Shaping a nanobody against a HicB-like antitoxin domain

The starting design is a 118-residue nanobody set against a HicB-like antitoxin domain-containing protein from a Gammaproteobacteria bacterium. Nothing here is measured: structures and outcomes alike are computed. Numbering runs sequentially along each chain.

Target: MKYLAVVELGDNETAFGVSVPDVEGFFSAGDTFEDALTKASEGLQSHIELLLELGGELPKPSDIGTHTLTNFGENHIVSFIDIDMNFDKKERVNISLPRHILKYMDKEVESNPKYKDRSDFIAKTALEKRYA

Starting design: QVQLQESGGGLVQAGGSLRLSCAASAALSSIYVVGWYRQAPGKERAAAAAAIRSGRTWAADSVKGRFTISRDNAKNTVYLQMNSLKPEDTAVYYCAASQNYSPPNFYWGQGTQVTVSS

Predicted complex (target, then binder):
């Protein structure tokens, strides 16, 4: 899942600051562009995990067209932070699926490095459907 | 574990000034980022100003030029000088510190109320 990130450029006296418009209250900072984005990525991942653990709702990412550079100052750069939604506690469940669906899933897992195993395929495709 | 204690909040008229203090239980040199967050009524907690270990600072656009963050390493204390206060600055102000990097791994103070009347 990807969130738009807005990086305010820093200099010799000011830090690079990262905000995420769709996640109110989130902020990160660093000495360089890469440092600030790296810290923002790690921090946003942890922030989302904590929010969901406490029973809060996942902030909905907006389309990039909703946020234009004219909404931000000239010393800002737009980037993205990728969030891994497979952080939750795993529960073991038994399910029954049609054999041809299982064969399809196994083929996807083998041919596509996006999917680690059957469980990962199910989780990621369910998330994609929810946020499509 | 870092303990943080804020002081200096209160009621002030628009255009006035306040200085917030935050005493830390750990050496500031062991803290990567320290700063001030604020939470206005009905809003999420948002960063107002921050200082990172390199000495660089950051301030939100809404407070740039009005708020100045500073550190006194000898006293393990962080200050927020707030000038030209506006009613929109009314919020609970929290001191926050992280030894590694930005949220959610911040240690938080209890908060101090700042109220700016018109």
């Amino acid at each position: 899942m990807k969130y738009l990130a807005v990086v305010e450029l820093g200099d010799n006296e000011t830090a690079f600051g990262v905000s995420v418009p769709d996640v109110e209250g989130f902020f990160s900072a660093g000495d360089t562009f890469e440092d600030a984005l790296t810290k923002a990525s790690e921090g946003l991942q942890s922030h989302i995990e904590l929010l969901l653990e406490l029973g809060g709702e996942l902030p909905k990412p907006s389309d990039i067209g909703t946020h234009t550079l004219t909404n931000f100052g000239e010393n800002h750069i737009v980037s993205f932070i990728d969030i891994d939604m497979n952080f939750d506690k795993k529960e073991r469940v038994n399910i029954s699926l049609p054999r041809h669906i299982l064969k399809y899933m196994d083929k996807e897992v083998e041919s596509n490095p996006k999917y680690k195993d059957r469980s990962d395929f199910i989780a990621k495709t369910a998330l994609e459907k929810r946020y499509a | 574990q870092v303990q943080l204690q804020e002081s200096g909040g209160g009621l002030v008229q628009a255009g006035g000034s306040l200085r917030l203090s935050c005493a830390a239980s750990a050496a500031l040199s062991s803290i990567y980022v320290v700063g001030w967050y604020r939470q206005a009524p009905g809003k999420e907690r948002a960063a107002a100003a921050a200082a990172i270990r390199s000495g660089r600072t950051w301030a939100a656009d809404s407070v740039k030029g009005r708020f100045t963050i500073s550190r006194d390493n000898a006293k393990n204390t962080v200050y927020l000088q707030m000038n030209s206060l506006k009613p929109e600055d009314t919020a609970v102000y929290y001191c926050a510190a992280s030894q590694n990097y930005s949220p959610p791994n911040f240690y938080w103070g209890q908060g101090t109320q700042v109220t700016v009347s018109s």

The binder's CDR2 lies along the target's D11 to A15 loop, with T57 pairing backbone to backbone with E13 and A15. I52 rests on the target's A15, G30 and D31, while S54 and R56 bond to D31. W58 and the framework's A47 meet the target's F27, and CDR3 leans on a helix at K39, E42 and S46. Each candidate is compared with the working design, the best so far.

Is the binder predicted to bind better or worse after A to K at position 50, R to M at 56 and P to K at 104? Much worse, with no reliable pose. Methionine cannot keep R56's salt bridge to the target's D31, and lysine may crowd F27, which A50 only grazes. The starting design stays.

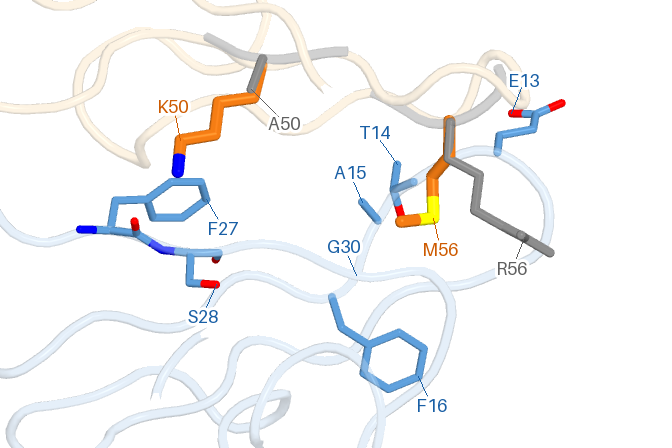
R to M at 56 and A to K at 50, overlaid on the earlier pose near A15 and F27, with old side chains gray, new ones orange and target residues blue. The close-ups each come from a single predicted structure, whose polar contacts are dashed; some don't hold up in repeat predictions, and the text doesn't count them.

Is predicted binding lost with I to N at position 52, W to I at 58 and S to N at 102? Yes, it declines sharply, leaving no convincing placement. W58 hydrogen bonds to the target's E8 and lies against F27. Isoleucine lacks both the donor and the broad ring, while polar asparagine probably suits I52's nonpolar contacts poorly.

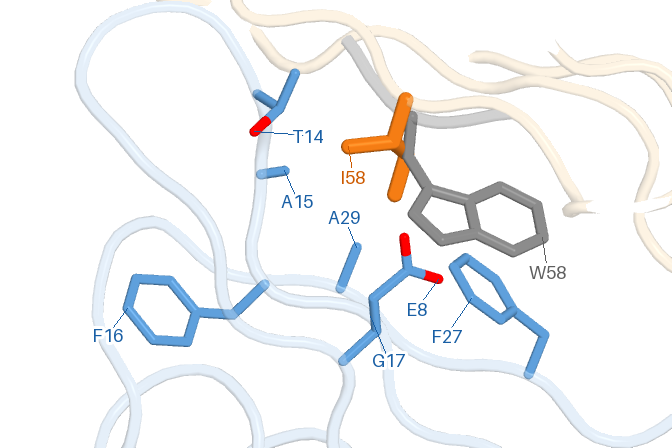
W to I at 58, overlaid on the earlier pose near the target's E8 and F27.

What consequence do Y to N at position 32 and I to L at 52 have for predicted binding? It becomes stronger, and this becomes the working design. In CDR1, N32 gives up tyrosine's contacts with the target's D35 and K39, while L52 covers the same A15, G30 and D31 as before. Leucine may fit more comfortably, but the contacts do not explain the gain.

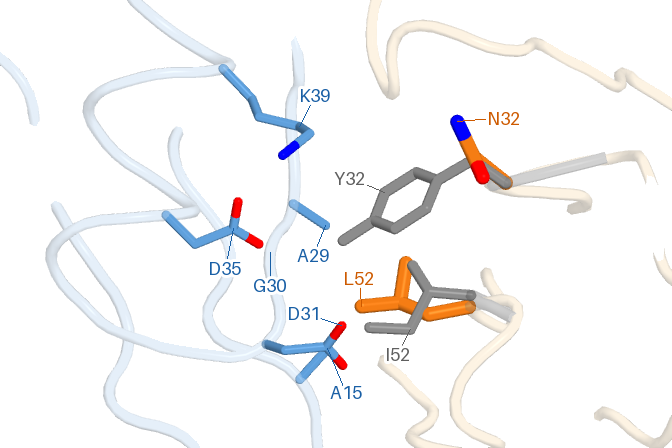
I to L at 52 and Y to N at 32, with the target's A15, D31, D35 and K39.

Would modelled binding be better or worse after L to K at position 52, S to T at 102 and P to L at 103? Far worse, and the pose becomes uncertain. Lysine puts a charge against the target's small A15 and G30, which may cost more than nearby D31 repays. Replacing P103, which touches the target's F26, could also loosen CDR3.

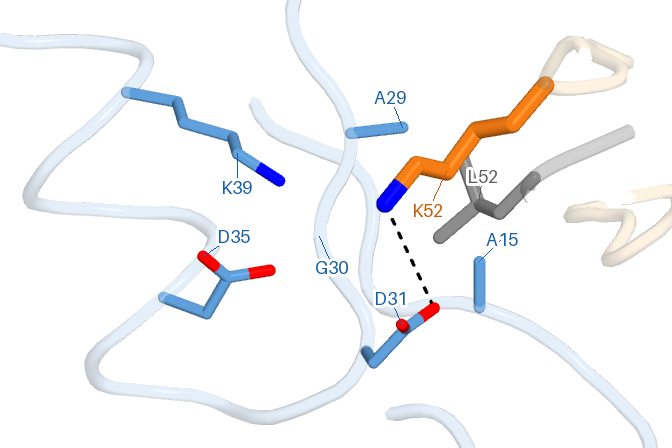
L to K at 52, with the target's A15, G30 and D31.

Is binding expected to be lost with R to I at position 56, Y to E at 101 and P to R at 104? Yes, heavily, with no dependable pose. Isoleucine cannot reproduce R56's bonds to the target's D31 and D11 backbone. Arginine may also sit badly where P104 now meets the target's S46, H47 and L50.

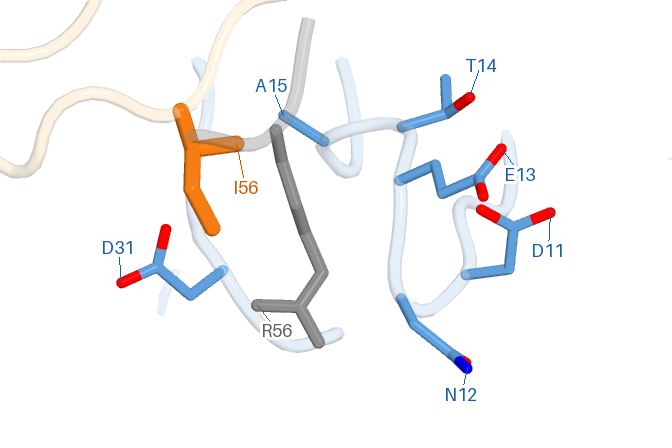
R to I at 56, with the target's D11, E13 and D31.

What do L to P at position 52, R to K at 56 and Y to N at 101 do to computed binding? It becomes much weaker, and no clear pose emerges. Lysine keeps the positive charge facing the target's D31. Proline is a likelier culprit, since it shortens the side chain over A15 and G30 and constrains CDR2's backbone.

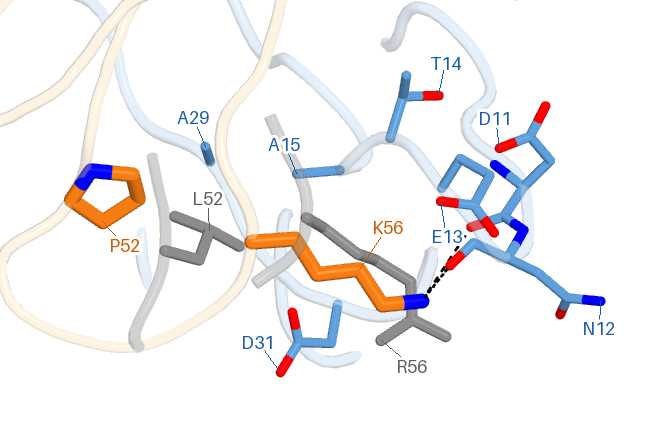
R to K at 56 and L to P at 52, with the target's D11, A15 and D31.

Should the model bind better or worse after R to F at position 56, W to Y at 58 and Y to W at 101? Considerably worse, without a settled pose. Phenylalanine offers the target's acidic loop no charge or hydrogen bond. Tyrosine may miss tryptophan's bond to E8, and a larger ring at 101 may crowd A29 and K39.

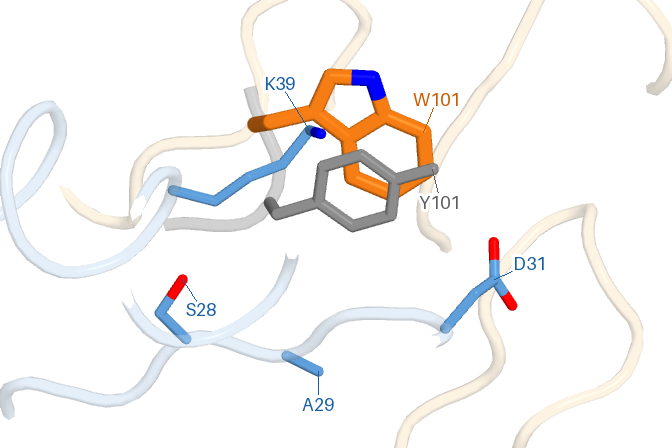
Y to W at 101, overlaid on the earlier pose near the target's A29 and K39.

Is predicted binding lost with L to Y at position 52, N to K at 100 and S to N at 102? Yes, it falls steeply, and the placement is unreliable. The binder's N100 and S102 make little or no contact, so suspicion falls on tyrosine, probably too bulky where leucine lies close against the target's A15 and G30.

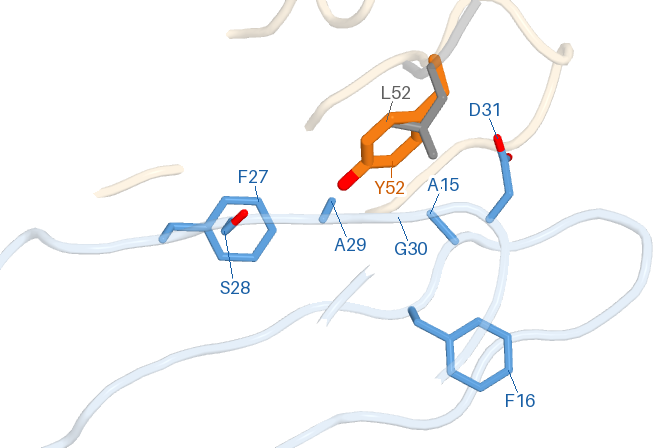
L to Y at 52, overlaid on the earlier pose near the target's A15 and G30.

How do V to R at position 33, R to K at 56 and Y to D at 101 affect expected binding? It strengthens, and all three are carried forward. R33 just reaches the target's F27 to A29, where valine made no steady contact. K56 hydrogen bonds to D11 and D31, though arginine's salt bridge is gone. D101 leaves A29 and K39, and the binder's P104 leaves S46 and H47, so those contacts appear dispensable. Lysine at 56 is evidently acceptable, but no change can be credited alone.

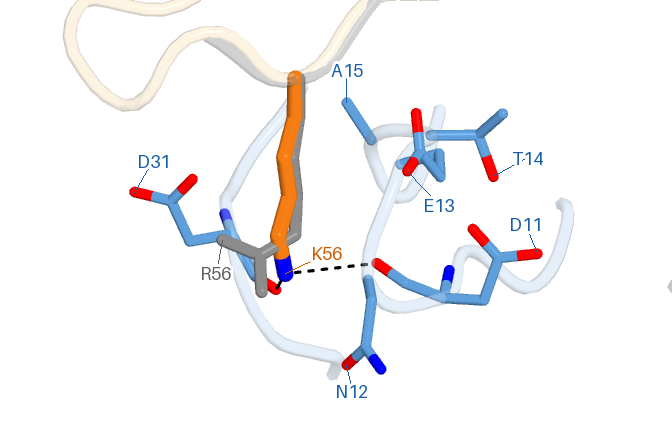
R to K at 56, with the target's D11, N12 and D31.

Is modelled binding better or worse after A to G at position 50, T to S at 57 and W to N at 58? Much worse, with no trustworthy pose. Asparagine is too small to replace W58 between the target's E8 and F27. Glycine and serine may also loosen the stretch where T57 pairs with the target's backbone.

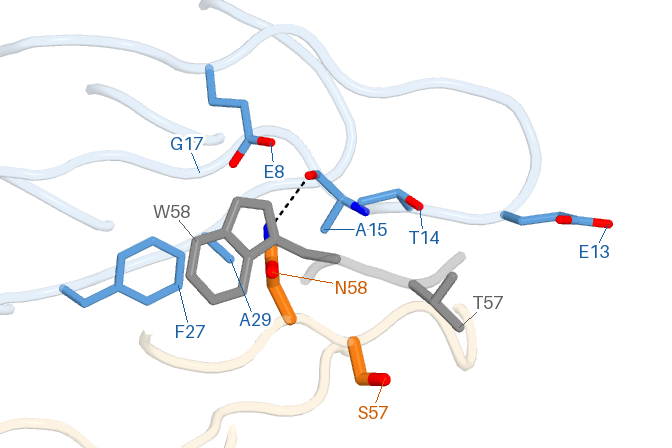
W to N at 58 and T to S at 57, with the target's E8, A15 and F27.

Does computed binding suffer with L to D at position 52, S to T at 54 and K to S at 56? Yes, severely, and no firm pose remains. All three binder positions touch the target's D31. Adding a negative charge beside it while removing a positive one probably turns attraction into repulsion.

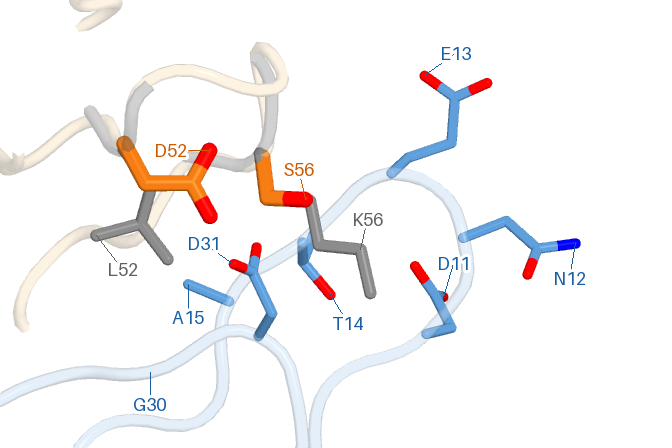
K to S at 56 and L to D at 52, overlaid on the earlier pose near the target's D11 and D31.

What consequence do L to I at position 52 and D to Y at 101 have for predicted binding? It becomes far weaker, although the binder still docks. I52 loses leucine's contact with the target's A29, yet Y101 regains K39, and K56 gains a salt bridge with D31. The contacts hardly explain so large a drop, but it suggests that at least one of L52 and D101 matters.

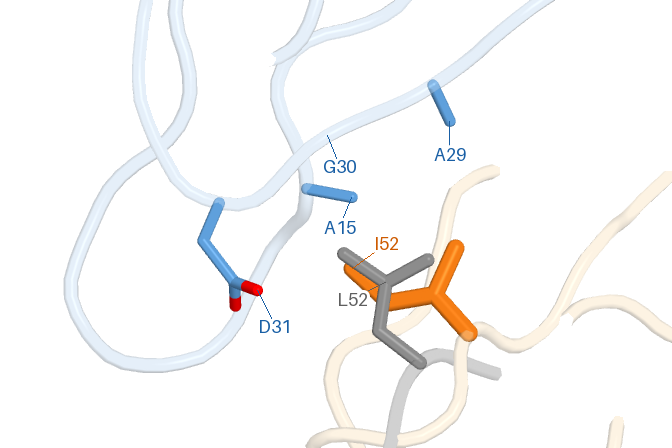
L to I at 52, with the target's A15, A29 and D31.

Would the binder be expected to bind better or worse after G to R at position 55 and T to D at 57? Far worse, with its placement in doubt. G55 only brushes the target's E13, but may allow a CDR2 turn that arginine resists. Aspartate could upset T57's backbone pairing and repel the acidic loop.

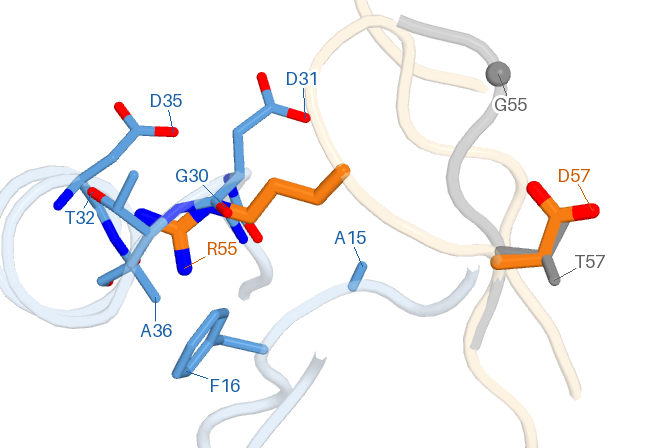
G to R at 55 and T to D at 57, overlaid on the earlier pose near the target's A15 and D31.

Is modelled binding lost with L to Y at position 52 and P to N at 104? Yes, it drops greatly, leaving no credible pose. The binder's P104 has no steady contact to lose in this design, so a ring crowding the target's A15 and A29 to D31 is again the likelier cause.

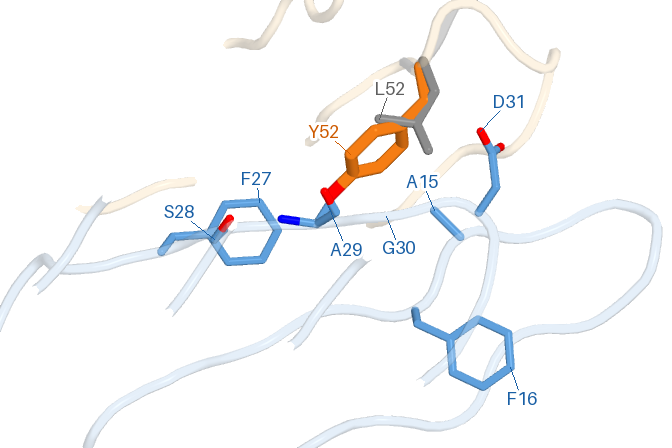
L to Y at 52, overlaid on the earlier pose near the target's A29 and G30.

What happens to predicted binding with L to F at position 52 and S to Q at 54? It weakens greatly, and no pose is convincing. Phenylalanine is hydrophobic like leucine, so size may be the problem. Glutamine may also be too long to keep S54's hydrogen bond to the target's D31.

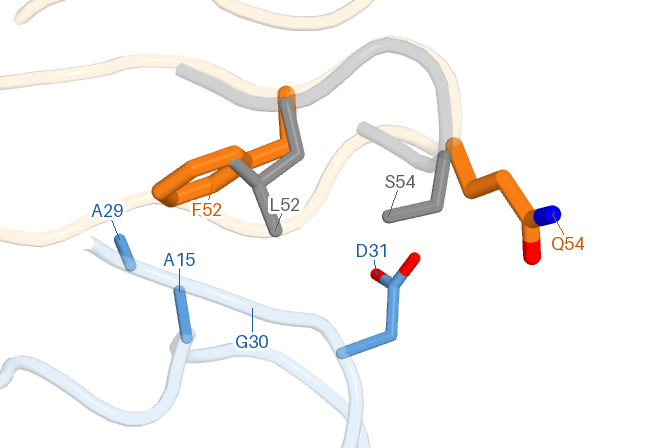
L to F at 52 and S to Q at 54, with the target's G30 and D31.

Is computed binding better or worse after N to D at position 32, S to E at 98 and P to Y at 104? Better, and the working design takes all three. Y104 lies on the target's helix at E42, G43 and S46, where glycine plausibly leaves room for a ring. D32 and E98 lightly touch the target's positive K39, a sensible charge match. The binder's R33 gains a hydrogen bond to F27's backbone, and N100 gains one to E42. Each change's share is unknown.

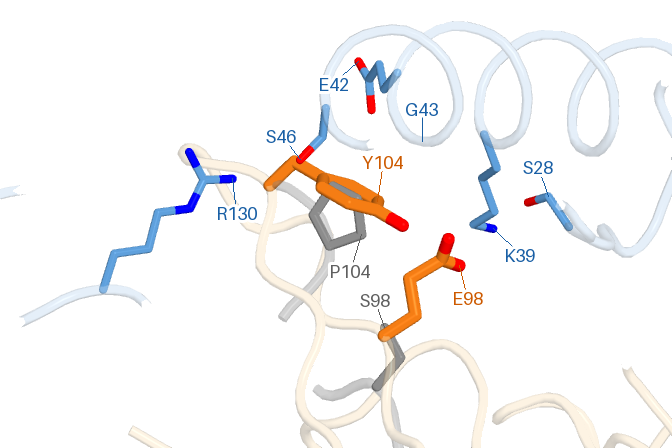
P to Y at 104 and S to E at 98, with the target's K39, E42 and S46.

Is predicted binding lost with R to I at position 33, W to D at 58 and Y to D at 104? Yes, to a large degree, with no secure pose. Isoleucine cannot make R33's bond to the target's F27 backbone. The aspartates replace packed rings with negative charges near the target's E8 and E42, probably inviting repulsion.

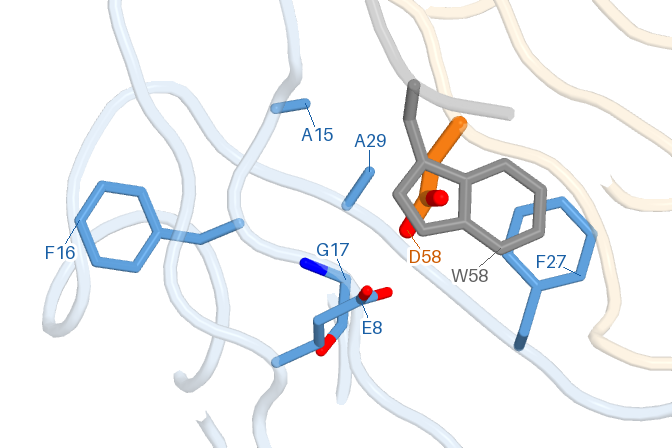
W to D at 58, with the target's E8 and F27.

What consequence do L to F at position 52 and Y to L at 104 have for expected binding? It becomes much weaker, and the pose is unresolved. Phenylalanine again may overfill the space against the target's A15 and G30, while leucine may cover the helix less well than Y104.

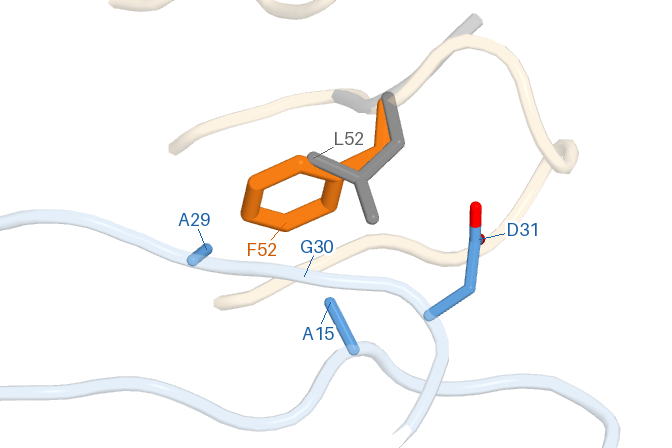
L to F at 52, overlaid on the earlier pose near the target's A15 and G30.

The best design is therefore the candidate that introduces D32, E98 and Y104, keeping R33, L52, K56 and D101. It has a confidently modelled interface and is predicted to bind far better than the start.

Final design: QVQLQESGGGLVQAGGSLRLSCAASAALSSIDRVGWYRQAPGKERAAAAAALRSGKTWAADSVKGRFTISRDNAKNTVYLQMNSLKPEDTAVYYCAAEQNDSPYNFYWGQGTQVTVSS

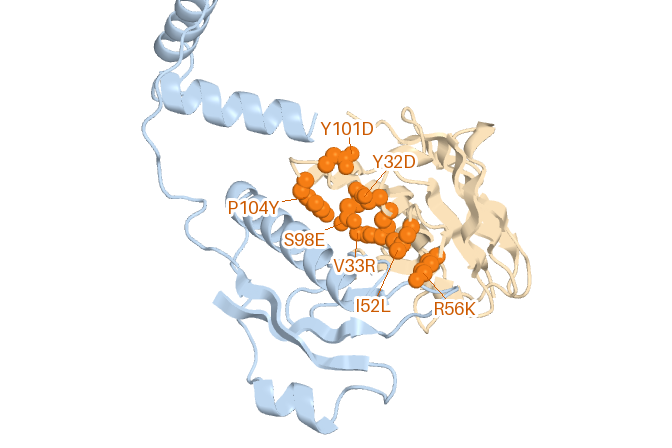
The final complex, with the target pale blue, the binder pale orange and side chains differing from the start as orange spheres.

The predictions favor a binder anchored by CDR2, though every change is tested only in combination. They favor leucine at 52 over the target's A15 and A29 to D31, serine at 54 and lysine or arginine at 56 facing D31, T57 paired with the loop's backbone, and W58 spanning E8 and F27. The binder's R33, Y37 and A47 also surround F27, and its K64 forms a salt bridge with E8. On the target's helix, the preferred design uses N100 and an aromatic Y104, with acidic side chains near K39.

The predictions argue against rings, proline, and polar or charged side chains at 52, against losing the positive charge at 56, and against replacing W58. Acids facing the target's D31, E8 or E42 also look unfavorable.